The target is a DUF5062 domain-containing protein from Photobacterium, and the sequence used here may cover just one domain of it.

Target sequence: MKKHKNEAKLLKKALELGFAFAKKQGFNDLDRGVGSTDRVECIYRLLVECKQITPLAVDKEDGVNMKHKLVLWISRLLPENHELLQ

Its binding site centres on a helical surface that mixes charged and nonpolar side chains, with loops on either side. The binder is a 91-residue minibinder that meets this surface with its first two helices and the loop between them.

Starting binder: SPLNHLKRLLRNYVKWFKAGWITAEFAQAMALTSLQEGAPYFSSKEALINAVDSLIEALKELAEGESEETKKVIEKLIEVVKRFKEKVKSQ

Computed backbone of the complex, before any changes:
């Protein structure tokens, strides 16, 4: 598993953008809690279905790896000079 | 087990629909993706078909006592699973 500097802050940003992305797809934005296991998995699978990320192998689909996929996703979307990427 | 993993996932998709987190359309897409990604982890075609039948029965049980809206979504998930079963059988 690759660790990223500022992973917790990046994960929070990823969930914020994932909820915004879900809202554009017509989903209700009723709960934006960070760190909820269901929220992480839901956003992860939404991004897979919308082809924003590739899915993990089934035997590697755990909470830690899903969080990392979200961190990698947001890292690709932020400007390279963003403070969280330093 | 791969069957228990799929059961957990499909139950979660119904739960997320009920919470307003996903649409019925996305629950169906997620279910299909889960079936496709999980299928290689079954030991044989026959084991996969038996697992799919068990998933259908689990979904029917899940629908008991649910609102009409939730029952409709569960029926759509059952349709996804049945179509997947037919695709597996036609290979």
């Amino acid at each position: 598993m690759k660790k990223h500097k500022n992973e917790a802050k990046l994960l929070k940003k990823a969930l914020e953008l994932g909820f915004a992305f879900a809202k554009k797809q017509g989903f209700n934005d009723l709960d934006r809690g960070v760190g909820s296991t269901d929220r992480v998995e839901c956003i992860y699978r939404l991004l897979v279905e919308c082809k924003q990320i590739t899915p993990l192998a089934v035997d590697k689909e755990d909470g830690v790896n899903m969080k990392h996929k979200l961190v990698l996703w947001i890292s690709r979307l932020l400007p390279e000079n963003h403070e969280l990427l330093q | 087990s791969p069957l228990n993993h799929l059961k957990r996932l499909l139950r979660n998709y119904v739960k997320w629909f009920k919470a307003g987190w996903i649409t019925a359309e996305f629950a169906q897409a997620m279910a299909l993706t889960s079936l496709q990604e999980g299928a290689p982890y079954f030991s044989s075609k026959e084991a996969l078909i038996n697992a799919v039948d068990s998933l259908i029965e689990a979904l029917k049980e899940l629908a008991e006592g649910e609102s009409e809206e939730t029952k409709k979504v569960i029926e759509k998930l059952i349709e996804v699973v049945k179509r997947f079963k037919e695709k597996v059988k036609s290979q």

All structures and binding outcomes here come from computation, with no experiment behind them. Each design is compared with the parent, meaning the best design so far, and changes are always in the binder.

## Design 1: L9D

L9, in helix 1, rests against target R45. The predicted effect of aspartate is positive, and this becomes the parent. D9 forms a salt bridge with R45, which probably outweighs having the target's acidic E41 and E61 nearby. Binder Y13 also gains a hydrogen bond to R45, and binder H5 and E37 reach target V58 and P55 respectively. A backbone hydrogen bond between binder G20 and target N28 is lost.

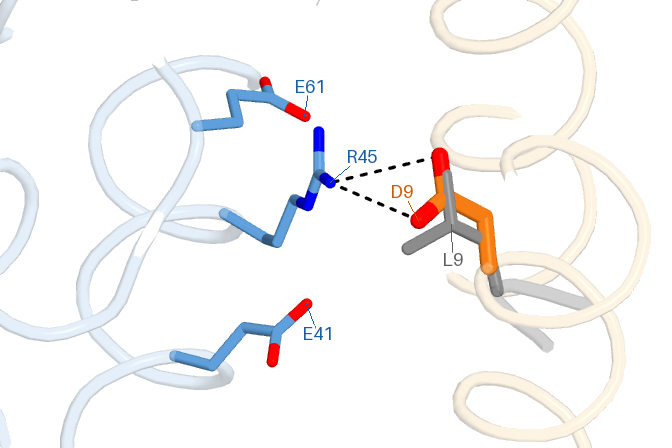
L9D with target E41, R45 and E61, showing the old side chain in gray, the new one in orange and target residues in blue. Dashes in these pictures mark polar contacts in a single prediction; the description keeps to bonds found in a majority of the models.

## Design 2: W21I

W21, in the connecting loop, lies against target L30, D38, R39 and C42. Isoleucine has a strongly negative predicted effect. The binder can no longer be placed reliably, perhaps because a small branched side chain cannot cover the surface that the indole spans.

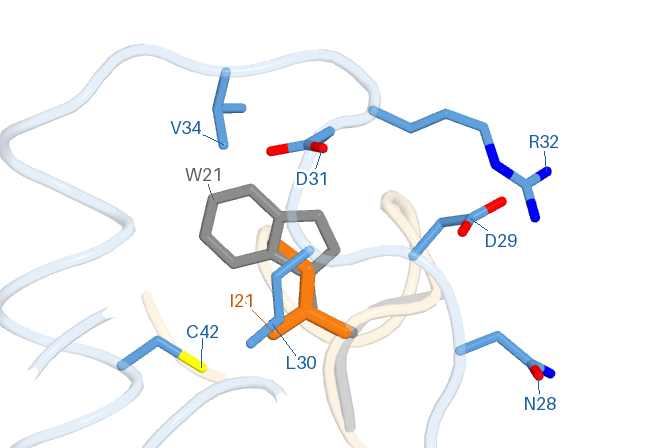
W21I laid onto the parent's pose, near target residues including L30, V34 and C42.

## Design 3: W21Y and F26I

The same tryptophan becomes tyrosine, while helix 2's F26, which touches target F27, L46, E49 and C50, becomes isoleucine. Together their predicted effect is strongly negative, leaving no trustworthy model of the complex. Shrinking two aromatics likely removes too much nonpolar contact, though neither change can be blamed alone.

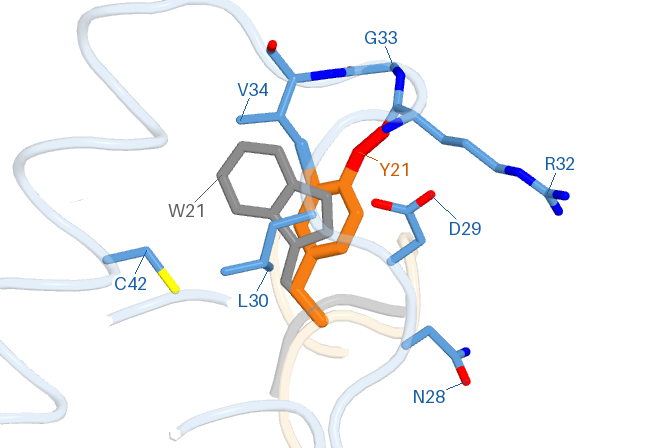
W21Y among target residues including N28, L30, V34 and C42.

## Design 4: N12W and T33K

N12 in helix 1 only grazes target D38 and E41, and T33 in helix 2 hydrogen-bonds to target E49. The predicted effect is large and negative. With the binding geometry uncertain, crowding by tryptophan is only a guess, and the two changes cannot be separated.

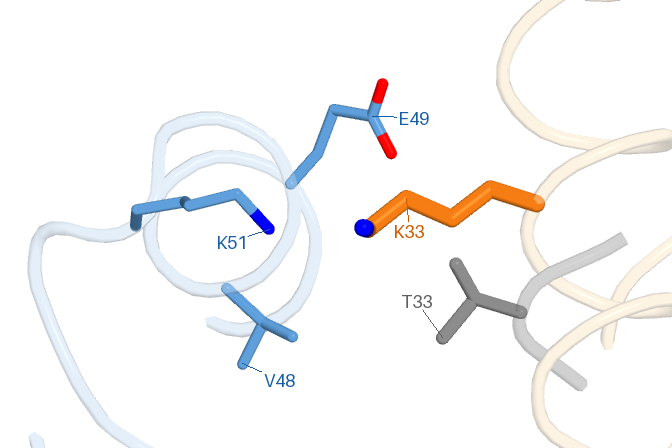
T33K beside target V48, E49 and K51.

## Design 5: E37L

E37, in helix 2, touches target P55 and sits near the like-charged target E61. Leucine gives a positive predicted effect and is carried forward. It keeps the P55 contact, and binder Y41 gains a hydrogen bond to target D59. A nonpolar side chain plausibly suits the proline ring and its acidic surroundings better than a carboxylate does.

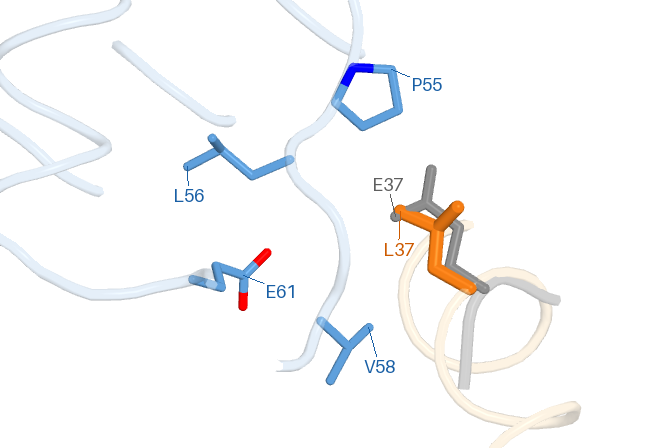
E37L with target P55, L56, V58 and E61.

## Design 6: T23I and G38L

Loop residue T23 leans on target F27, while G38 in helix 2 just brushes target V58. For this pair, the predicted effect is strongly negative. No dependable binding arrangement emerges. Leucine may not fit where glycine sat, or the loop may need threonine's hydroxyl.

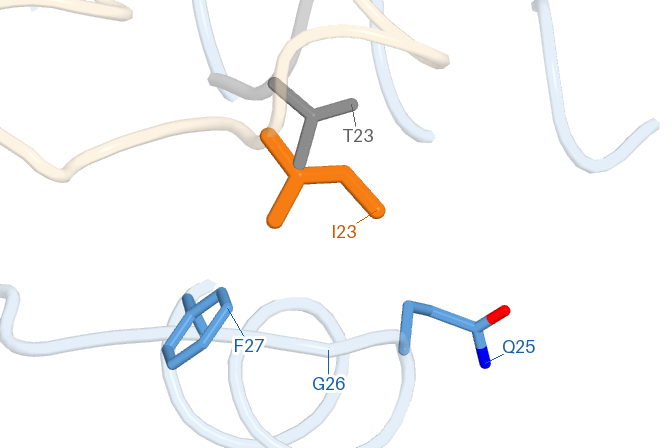
T23I near target Q25, G26 and F27.

## Design 7: M30I and T33K

M30, in helix 2, lies across target R45, L46 and E49, and T33 hydrogen-bonds to that same E49. The predicted effect is positive, so both changes enter the parent. I30 touches only R45, K33 hardly reaches E49, and binder F26 loses target C50. These thinner contacts do not explain the gain. They do come with T33K in place, so that change is unlikely to account for design 4 by itself.

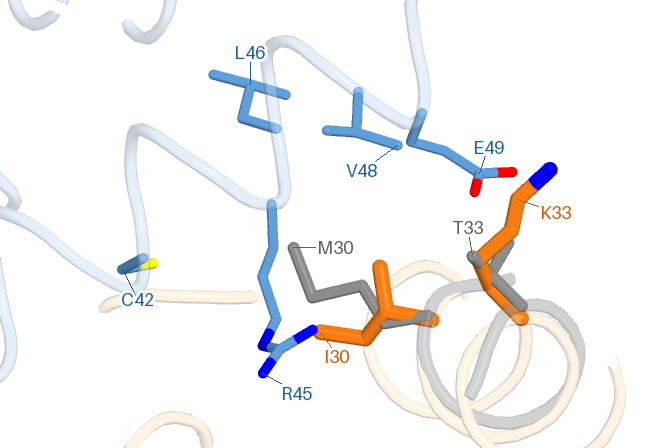
M30I and T33K with target C42, R45, L46, V48 and E49.

## Design 8: I30F

The parent's I30 contacts only target R45. With phenylalanine the predicted effect is positive, and the change is kept. F30 reaches target R45, L46 and E49, while binder F26 picks up target Q25. The ring probably covers L46 and the aliphatic stems of the charged residues better than isoleucine can.

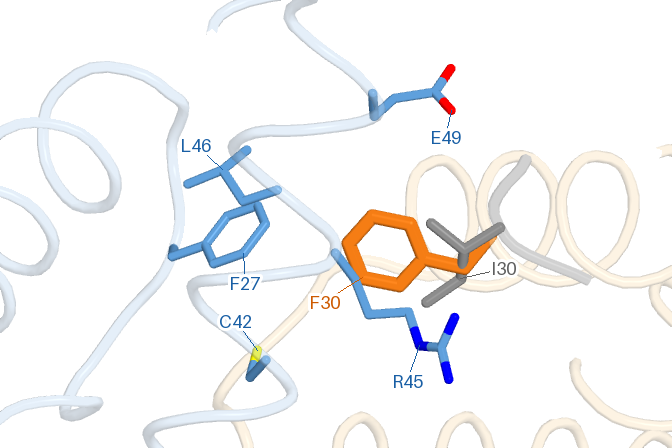
I30F with target F27, C42, R45, L46 and E49.

## Design 9: A29Y

A29, in helix 2, sits against target E49. Tyrosine's predicted effect is negative. It still touches only E49, so the ring may add bulk without finding another partner.

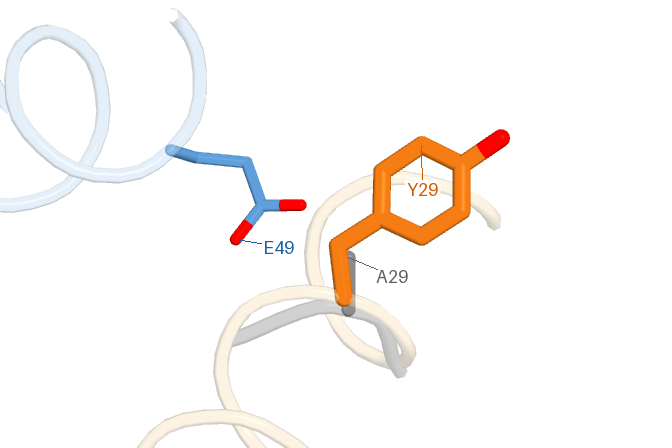
A29Y next to target E49.

## Design 10: D9H

D9 pairs with target R45 while lying near target E61. Swapping in histidine has a negative predicted effect. H9 hydrogen-bonds to both, but the salt bridge goes, and binder H5 loses its contacts with target V58 and E61. The new hydrogen bonds apparently do not repay those losses.

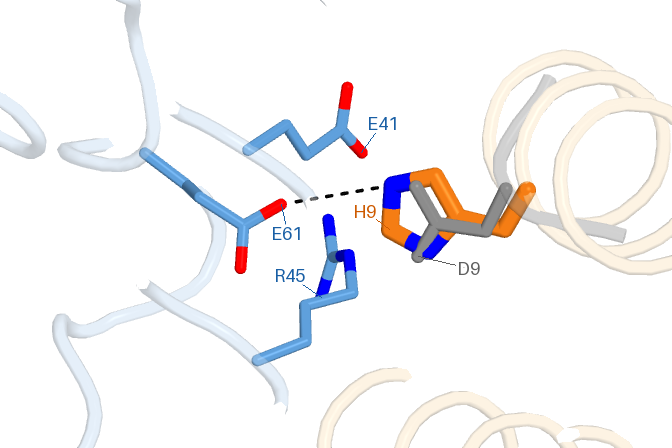
D9H with target E41, R45 and E61.

## Design 11: Y41L

Y41, in helix 2, lies on target V58 and D59 and hydrogen-bonds to D59. Here the predicted effect is negative. Leucine retains only V58, which suggests that tyrosine's reach and hydrogen bonding matter.

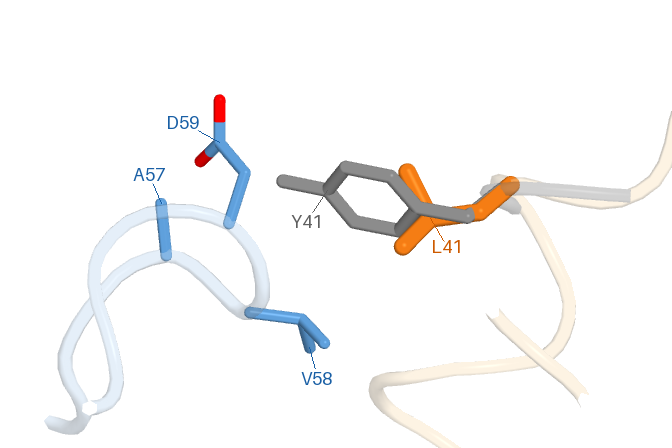
Y41L beside target A57, V58 and D59.

## Design 12: L37E

L37, resting on target P55, returns to the starting glutamate. The reversal has a strongly negative predicted effect. The P55 contact survives, but binder Y41 loses its hydrogen bond to target D59. This mirrors design 5 and suggests that leucine helps seat this end of helix 2.

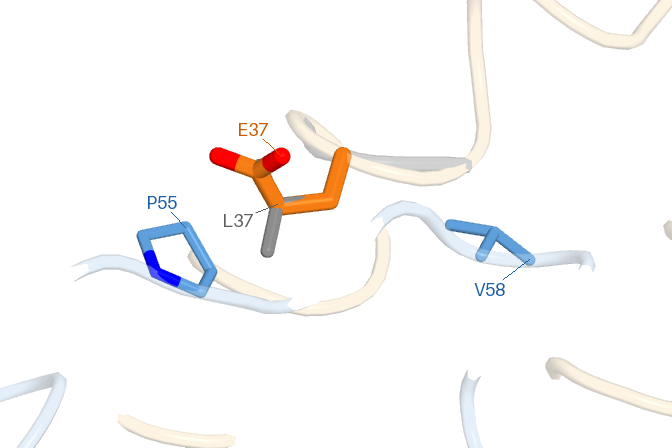
L37E with target P55 and V58.

## Design 13: F26W and F30Y

F26 touches target Q25, F27, L46 and E49, and F30 covers target R45, L46 and E49. The predicted effect is roughly neutral, so the parent stays. W26 keeps those partners and hydrogen-bonds to the Q25 backbone. Y30 trades E49 for F27 and hydrogen-bonds to the backbone of target C42 and L46. Meanwhile, binder A29 loses E49, and binder Y41 moves its hydrogen bond from target D59 to the V58 backbone. These shifts and the cost of burying polar groups may cancel the gains.

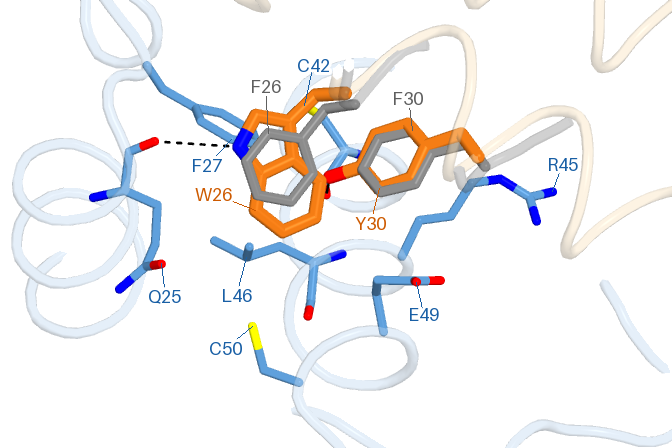
F26W and F30Y among target residues including Q25, F27, C42, L46 and E49.

## Design 14: A29M

A29, whose one partner is target E49, becomes methionine. The predicted effect is close to nil, and alanine stays. M29 also touches only E49. Its flexible chain may be easier to accommodate than tyrosine's ring while adding nothing useful.

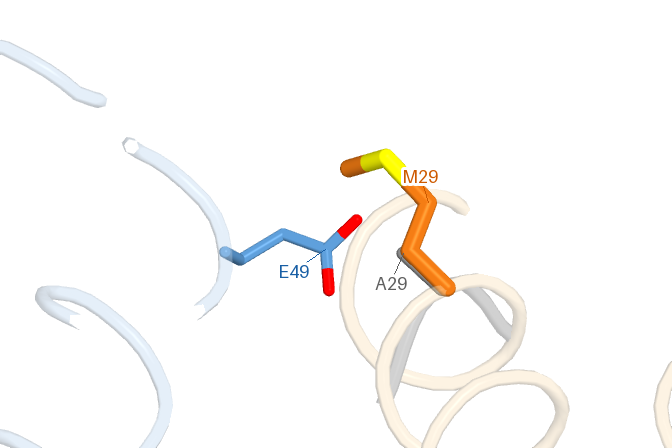
A29M next to target E49.

## Design 15: Y41E

Glutamate replaces the tyrosine that contacts target V58 and hydrogen-bonds to D59. The predicted effect comes out negative. Only the V58 contact remains at this position, and binder H5 loses its own contact with V58. As with leucine, losing D59 is a likely cause, and an acid is a poor partner for aspartate.

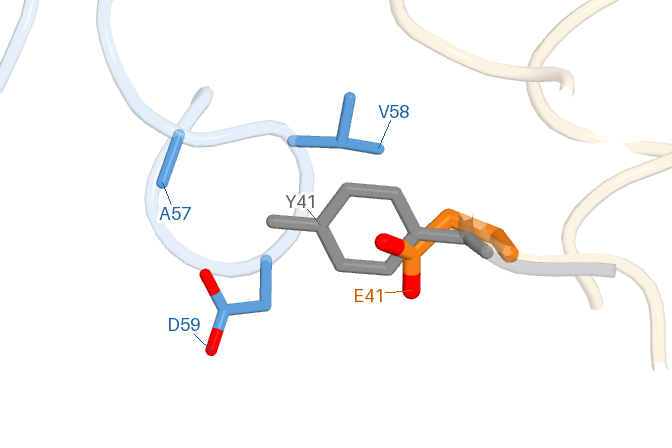
Y41E beside target A57, V58 and D59.

## Design 16: D9E and L37F

D9 makes the salt bridge to target R45, and L37 sits on target P55. Enlarging both has a strongly negative predicted effect. Both interactions persist, and binder K33 even gains contact with target V48 and a salt bridge to E49, while binder F26 loses target Q25. The contacts do not explain so large a drop, and either change could be responsible.

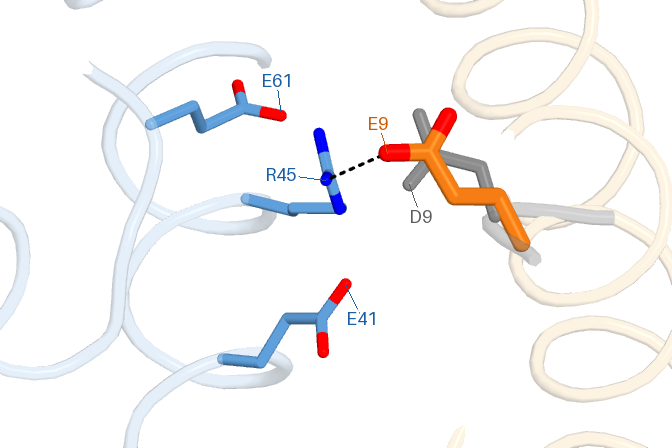
D9E with target E41, R45 and E61.

## Design 17: N12S

N12 makes only glancing contact with target D38 and E41. Serine's predicted effect is about neutral, and it is not carried forward. S12 has no consistent partner. Binder W16 gains a hydrogen bond to D38, while binder R8 loses both its salt bridge to E41 and its unfavorable closeness to target R45. These shifts may balance out.

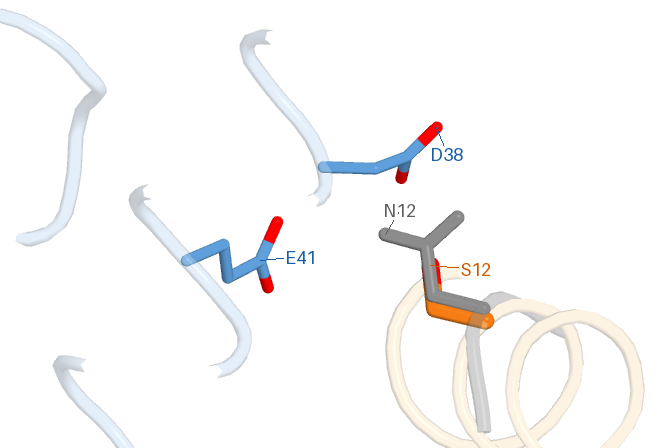
N12S near target D38 and E41.

## The best design and what the target wants

Design 8 is the best overall. It carries L9D, M30F, T33K and E37L relative to the start, with a large positive predicted effect and a confidently modelled interface.

Final binder: SPLNHLKRDLRNYVKWFKAGWITAEFAQAFALKSLQLGAPYFSSKEALINAVDSLIEALKELAEGESEETKKVIEKLIEVVKRFKEKVKSQ

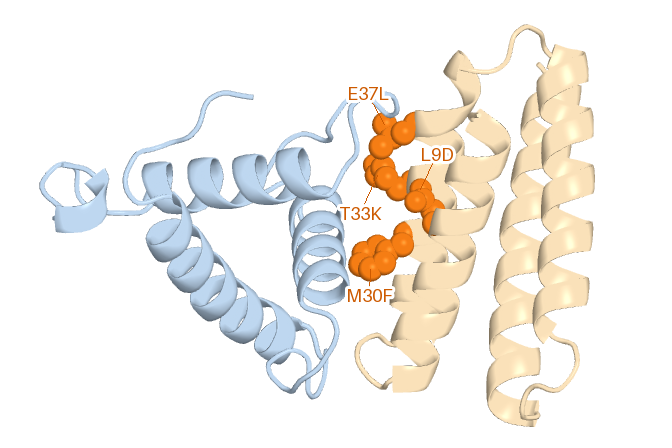
The final complex, with the target in pale blue, the binder in pale orange and side chains that differ from the start as orange spheres.

The predictions favor an aromatic centre with matched charges alongside. On the binder, that means tryptophan at 21 against target L30, D38 and R39, and rings at 26 and 30 over target L46 and E49. In helix 1, they favor aspartate at 9 facing target R45. Binder Y13 and W16 also lie on R45, and binder R8 and K15 pair with target E41 and D38, although these four positions are never varied. Against the target loop from P55 to E61, the preferred binder residues are a nonpolar leucine at 37 and a tyrosine at 41 that can hydrogen-bond to target D59.

The predictions argue against shrinking binder W21, putting an acid at 37 or 41, or placing a bulky ring at 29. Extra bulk at 12 or 38, and the D9E and L37F combination, also call for caution, though that evidence comes only from paired changes.